Researcher: The target is a cobalamin B12-binding protein from Clostridia.

Target sequence: MKPKRSSILQELNTSIMKGDTQETVRLIELGLKNNMSSQEIMDNALIPASKRIAEEFRGADFYIPDVLFALRPIKTGLTMIKNLSTQVIKYPHKIVIATVAGDIHDIGKNMVAIFLQVNGYEVIDLGVDVPAKEILQAVVEHKPAVLALSSLLTTTMGEMANIIEILENKRLRRSLKVIVGGGPVSENFAEFIGADGYSPNALETVNLVKNLIS

Starting binder: MKERLREVFLSLAEEKGVEVDEEVVDLIVERGSEMASGQEGFAVLLIYLVDKNGLDVSDEELIEVLIENVPEEFGDISEELARFLVKVYRRR

In silico complex, binder last:
Amino acid sequence: MKPKRSSILQELNTSIMKGDTQETVRLIELGLKNNMSSQEIMDNALIPASKRIAEEFRGADFYIPDVLFALRPIKTGLTMIKNLSTQVIKYPHKIVIATVAGDIHDIGKNMVAIFLQVNGYEVIDLGVDVPAKEILQAVVEHKPAVLALSSLLTTTMGEMANIIEILENKRLRRSLKVIVGGGPVSENFAEFIGADGYSPNALETVNLVKNLIS
Amino acid sequence: MKERLREVFLSLAEEKGVEVDEEVVDLIVERGSEMASGQEGFAVLLIYLVDKNGLDVSDEELIEVLIENVPEEFGDISEELARFLVKVYRRR
């Protein structure tokens, strides 16, 4: 018996919101076998689910591990679509994301990356402990609309300022927007170093990016 | 990290006299390890297990557990970092 596309999409949404990654994978495979495109799965399952997760955890007192686990089916679904489909979702804007040199924390950065990818941005994730030279090379190579920098340590926040200064010295600063985030980073700090924006958490980063490049 | 995380959590549960569903613990450990790794990953997943199962573990006790039990492959975690991670990931 061949299920209808609307039934597959309804079951997909349910499986994602339950955190059931195995069922999510099965339903994506079923959708692809029933001639659903990668874009159709993105538009009608993964994107709506990411918005519902953001709505459920909106507020000052959300519990970060809950968000992390809620994103698991979406992360797996994104990876699966990229690996199994020959159709590539085309995004007009690239975002380079990195945790700055001396800092190895990536959980918040990885959540930001997932939310951005689902919401239509090509994310180039440089990883953690990324030297300013490597970040500069990625900016030159990829010409991103946004550079997103993360720091979880007070001692590594200064690398954000260093990177902005290097971009200015190389005359690259006006070619992109720079946003900063991470636990010790404040809006005042972001303004002080000349960043274009500050994101207090992963959930708000998508709206910040949309506002900056719209 | 998965085996160490499970071992440490189940030991804490036994110390606190809390019965836990080991199949659920195993599932959380497996799923969590897909999303987090390193010293930070170990800390966030242990905190999640402790809080989800209602273990009466103080922040100070959690900090000591982290210092003593982060897997050797991730290196020794400093007290300063352990305190910071508990503060960040236990905030509600």

All structures and binding effects discussed here are predicted by computation rather than measured in a laboratory.

What does the binder replacement E34G do?

Modeller: It ranks worse than the starting design, which remains the incumbent. In binder helix 2, E34 forms a salt bridge with target R72 and a backbone hydrogen bond to target K75. The glycine variant cannot be placed on the target with confidence. Losing the charge pair is a plausible cost, and glycine also tends to destabilize helices.

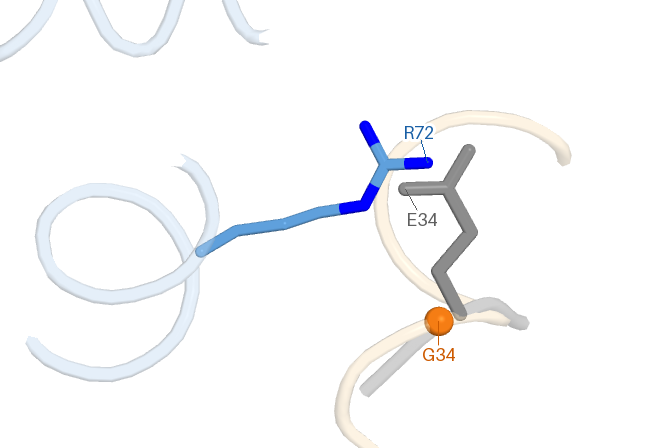
Binder replacement E34G is shown with target R72, with the old side chain in gray, the new residue in orange and the target in blue. Here and below, any dashes link polar atoms that lie close in one sampled model; the description keeps to bonds found in a majority of the models.

Researcher: What about A36W, in the loop after that helix?

Modeller: That is expected to reduce affinity, so alanine stays. A36 rests against target I107. Tryptophan keeps that contact and reaches target L68 and F69, but binder M35 loses its contacts with target L68 and L71, and binder E34 loses its hydrogen bond to target K75. The large ring seems to gain its hydrophobic contacts at its neighbours' expense.

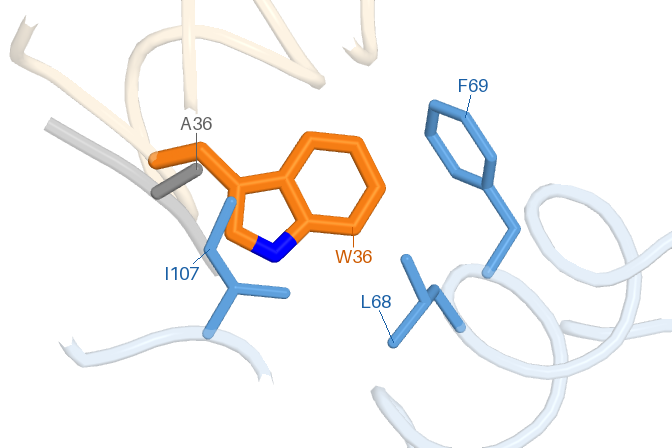
Binder replacement A36W is shown with target L68, F69 and I107.

Researcher: How does G32Y fare in helix 2?

Modeller: It ranks far worse and is dropped. G32 only grazes target F69, and the tyrosine variant has no reliable bound arrangement. My inference is that the absence of a side chain lets this helix lie close to the target, leaving no room for an aromatic ring.

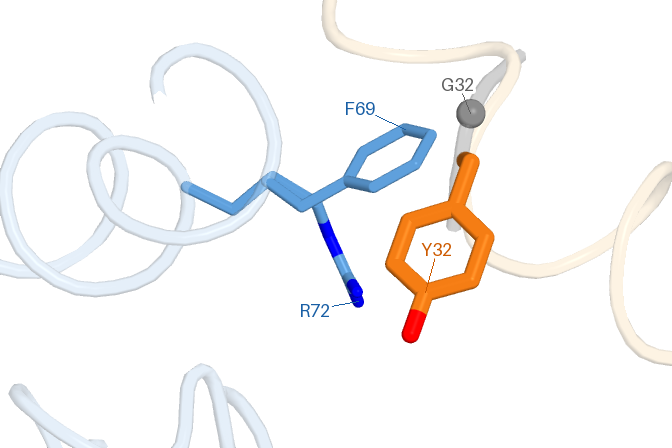
Binder replacement G32Y is shown with target F69 and R72.

Researcher: And E40S, in helix 3?

Modeller: The ranking is about the same, and the incumbent keeps E40. Glutamate lies against target H105 and I107 and hydrogen bonds to the backbone of target D106, but also sits near that residue's negative charge. Serine retains only the H105 contact, while binder Y89 gains a hydrogen bond to the same histidine. That bond and the relief from repulsion may offset what is lost.

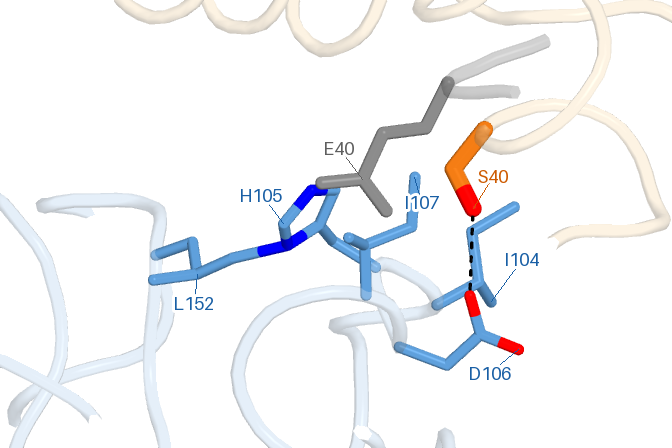
Binder replacement E40S is shown with target I104, H105, D106, I107 and L152.

Researcher: The next step is V88Q, in helix 5. What happens?

Modeller: It ranks better and becomes the incumbent. Valine makes only glancing contact with target I64, and the longer, polar glutamine brushes both I64 and target L152. Elsewhere, binder R91 gains a salt bridge with target D66. The local contacts change little, so the benefit may be indirect, and its source is unclear.

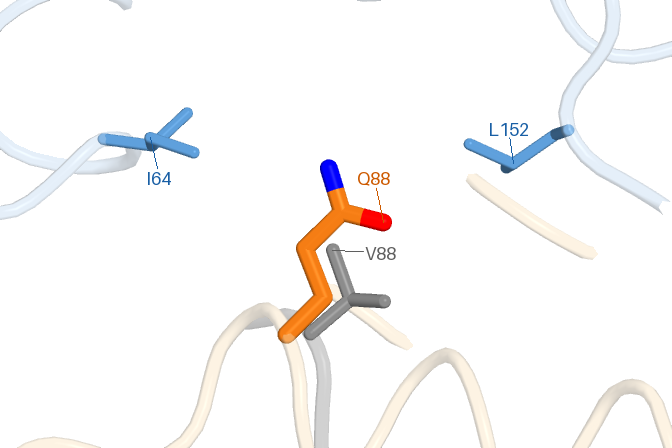
Binder replacement V88Q is shown with target I64 and L152.

Researcher: With Q88 in place, what does M35L do?

Modeller: It is expected to reduce affinity sharply, so methionine stays. From helix 2, M35 nestles among target L68, L71, R72 and K75, whereas the leucine variant yields no dependable pose. Both side chains are hydrophobic, which suggests that shape matters: slender, flexible methionine may fit where a shorter, branched side chain cannot.

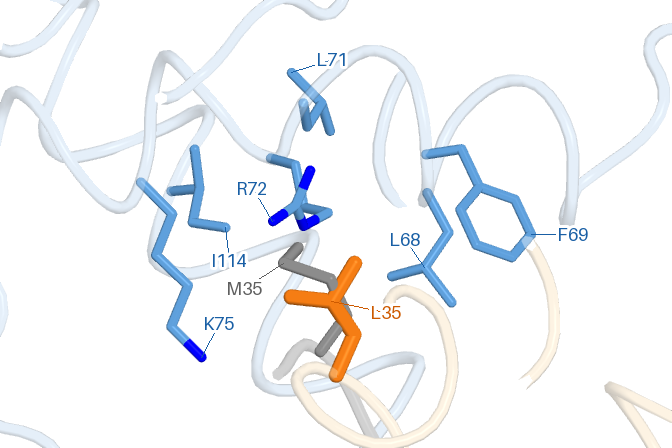
Binder replacement M35L is shown with target L68, F69, L71, R72, K75 and I114.

Researcher: What follows from L45E, in helix 3?

Modeller: The design ranks far worse, and the incumbent stands. L45 sits against the ring of target F69; with glutamate, the binder's placement becomes uncertain. A carboxylate there would probably have to shed water without finding a polar partner, while also giving up leucine's hydrophobic packing.

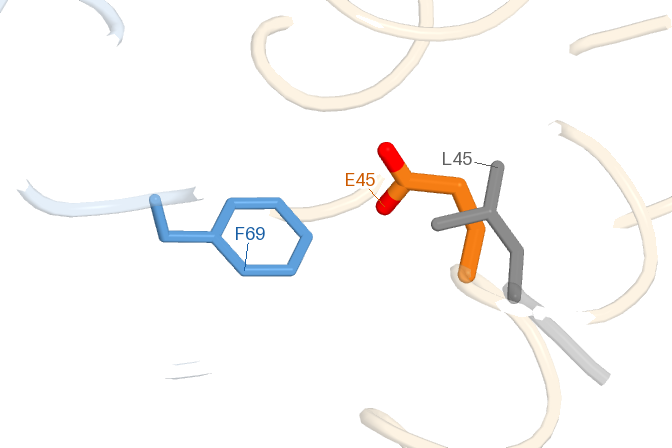
Binder replacement L45E is shown with target F69.

Researcher: How does E80R compare?

Modeller: This charge reversal in helix 5 ranks worse and is not kept. Neither glutamate nor arginine makes a persistent contact with the target, so the contacts do not explain the result.

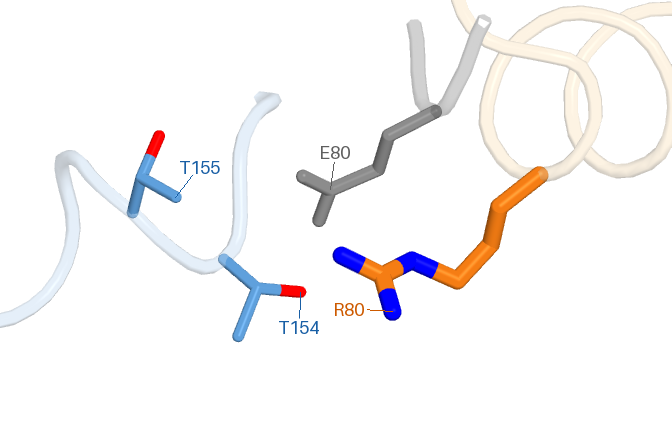
Binder replacement E80R is shown with target T154 and T155.

Researcher: Back in helix 2, what about R31L?

Modeller: A large reduction in affinity is expected, and arginine is retained. R31 lies against target F69 and R72, despite sharing the latter's positive charge. Leucine removes that repulsion and still touches R72, but loses F69. Arginine's long chain and flat guanidinium group suit an aromatic ring, and that contact apparently outweighs the nearby like charge.

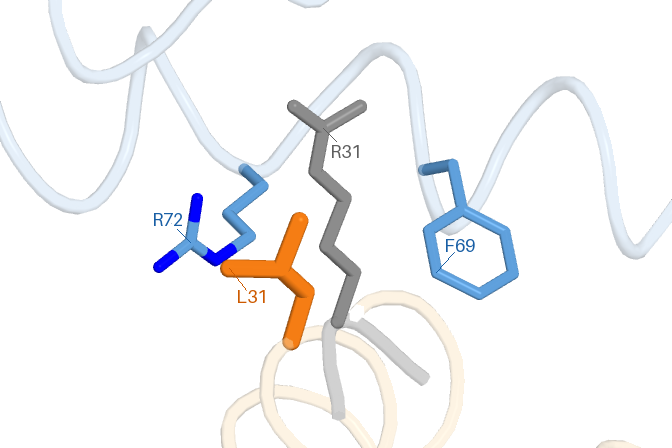
Binder replacement R31L is shown with target F69 and R72.

Researcher: What is the prediction for G41L, in helix 3?

Modeller: It ranks worse, so glycine stays. Leucine, like glycine, only skims target I107. Binder E40 gains a hydrogen bond to target H105 and escapes the charge of target D106, but binder L81 loses its packing against H105, and binder R91 loses its salt bridge with target D66. The extra bulk may shift the interface without adding useful packing of its own.

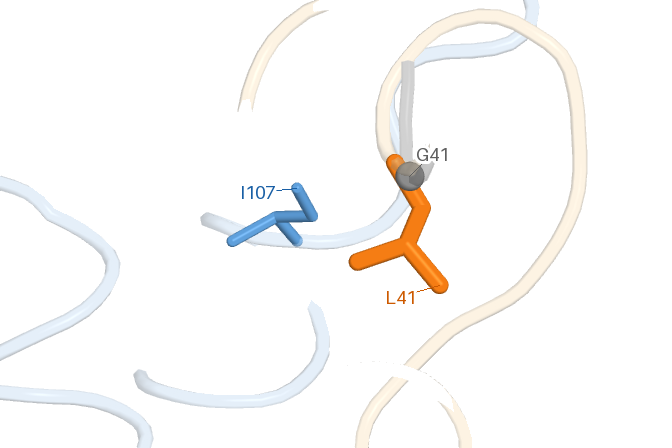
Binder replacement G41L is shown with target I107.

Researcher: This step returns to binder position 34 with E34K. How does it rank?

Modeller: Worse than the incumbent, which keeps E34. The salt bridge with target R72 and the backbone hydrogen bond to target K75 give way to a faint contact with K75, although binder Q88 now settles against target I64. Lysine suits helices far better than glycine, yet both rank worse than glutamate. That points to the negative charge beside R72 as the likely useful feature.

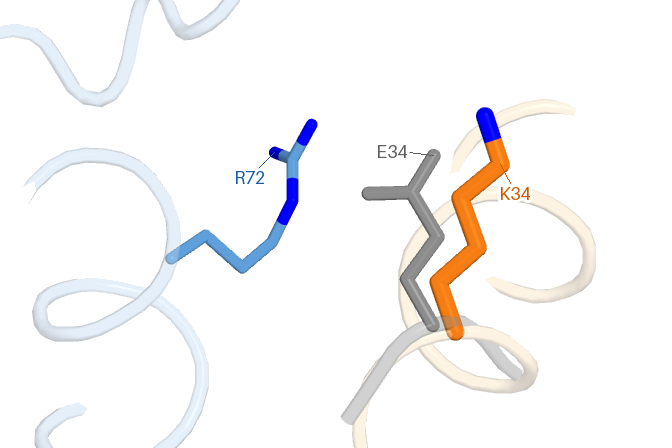
Binder replacement E34K is shown with target R72.

Researcher: What does F84Q do in helix 5?

Modeller: It is expected to enhance affinity and joins Q88 in the incumbent. Phenylalanine contacts target L152; glutamine keeps that contact and adds target P184. Binder L85 also comes to rest on L152, while binder Q39 loses contact with target I104. A slimmer, more flexible side chain may fit these target loops better, with an amide that tolerates exposure to water.

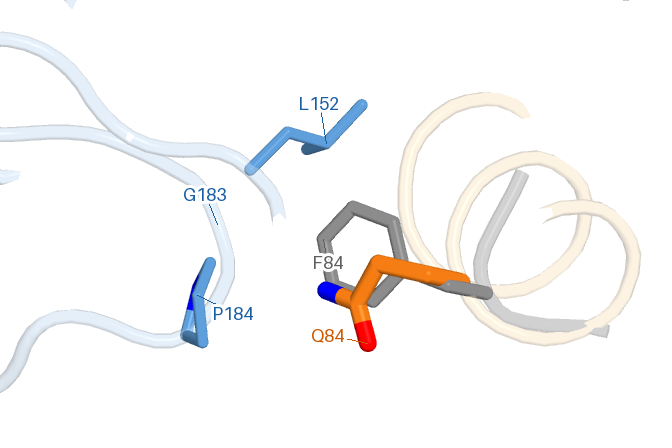
Binder replacement F84Q is shown with target L152, G183 and P184.

Researcher: And R91K, in the loop at the binder's C terminus?

Modeller: The ranking is essentially unchanged, so R91 stays. Arginine touches target Y63 and forms a salt bridge with target D66, while lysine keeps only the Y63 contact. The bridge therefore seems to contribute little here, which cautions against crediting it for the earlier gain from V88Q.

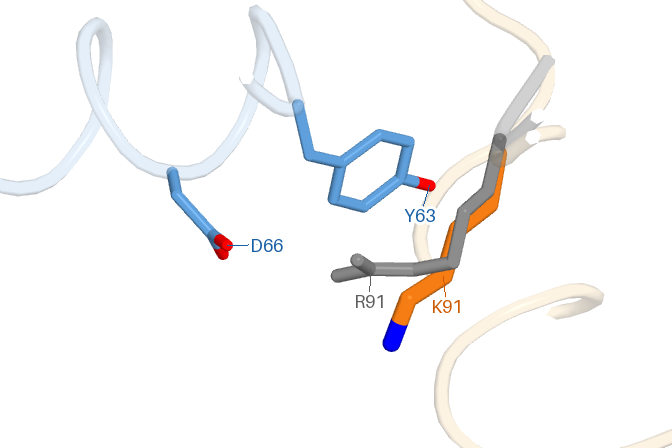
Binder replacement R91K is shown with target Y63 and D66.

Researcher: How does Q84W fare?

Modeller: It ranks far worse, and Q84 is kept. Tryptophan still touches target L152 but trades target P184 for G183, also hydrogen bonding to that glycine's backbone. Binder Q88 gains packing against target I64, and binder L85 loses L152. Both aromatic residues rank below glutamate at this helix 5 position, so a bulky, rigid ring may sit poorly against these loops even when it adds a hydrogen bond.

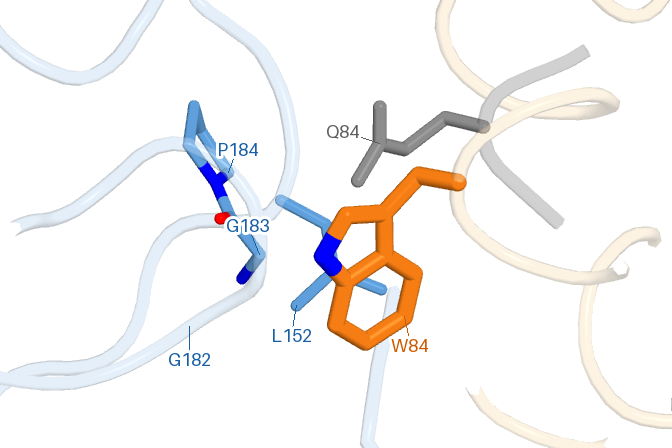
Binder replacement Q84W is shown with target L152, G182, G183 and P184.

Researcher: What about L85E, next along helix 5?

Modeller: That ranks better and is carried forward. Leucine's contact with target L152 is exchanged for a hydrogen bond from glutamate to target H105, a suitable partner for a carboxylate. Helix 3 adjusts too: binder V44 gains target I64, binder Y48 hydrogen bonds to target D66, and binder L45 moves from target F69 to P65. Binder E34 loses its backbone hydrogen bond to target K75, and binder Y89 loses target P65. The gain could come from the new bond to H105, the wider adjustment or both.

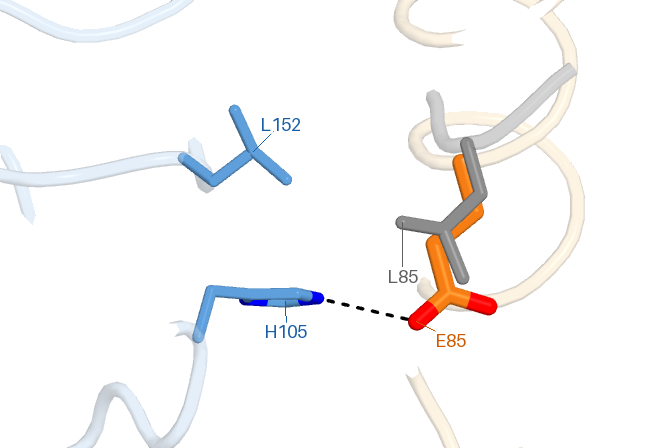
Binder replacement L85E is shown with target H105 and L152.

Researcher: Which design is best overall?

Modeller: The one carrying V88Q, F84Q and L85E, all in helix 5. It ranks far better than the start, and its interface is predicted with confidence.

Final binder: MKERLREVFLSLAEEKGVEVDEEVVDLIVERGSEMASGQEGFAVLLIYLVDKNGLDVSDEELIEVLIENVPEEFGDISEELARQEVKQYRRR

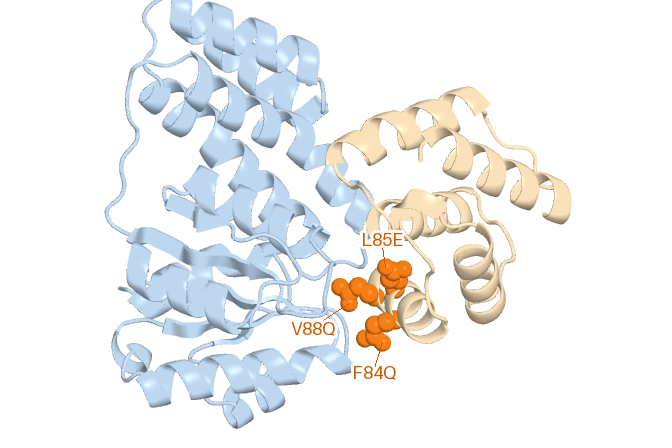
The whole final complex is shown with the target in pale blue, the binder in pale orange and the side chains from F84Q, L85E and V88Q as orange spheres.

Researcher: What does this target want from a binder?

Modeller: The predictions favor closely fitted packing over the target's helical surface from I64 to K75. On the binder, that means flexible methionine at 35, a hydrophobic side chain at 45, arginine at 31 against target F69, and a negative charge at 34 to pair with target R72. Binder I28, V44, Y48, D51, Y89 and R92 also contact this region or the adjoining loop, though no step tests them. Binder positions 40 and 91 look more tolerant, accepting serine and lysine respectively.

Where helix 5 faces target H105, L152 and P184, the predictions favor flexible polar side chains: glutamine at binder positions 84 and 88, and glutamate at 85. They favor keeping binder positions 32, 36 and 41 small, and avoiding aromatic rings at 84, leucine at 31 or 35, a carboxylate at 45, glycine at 34, and charge reversal at 34 or 80.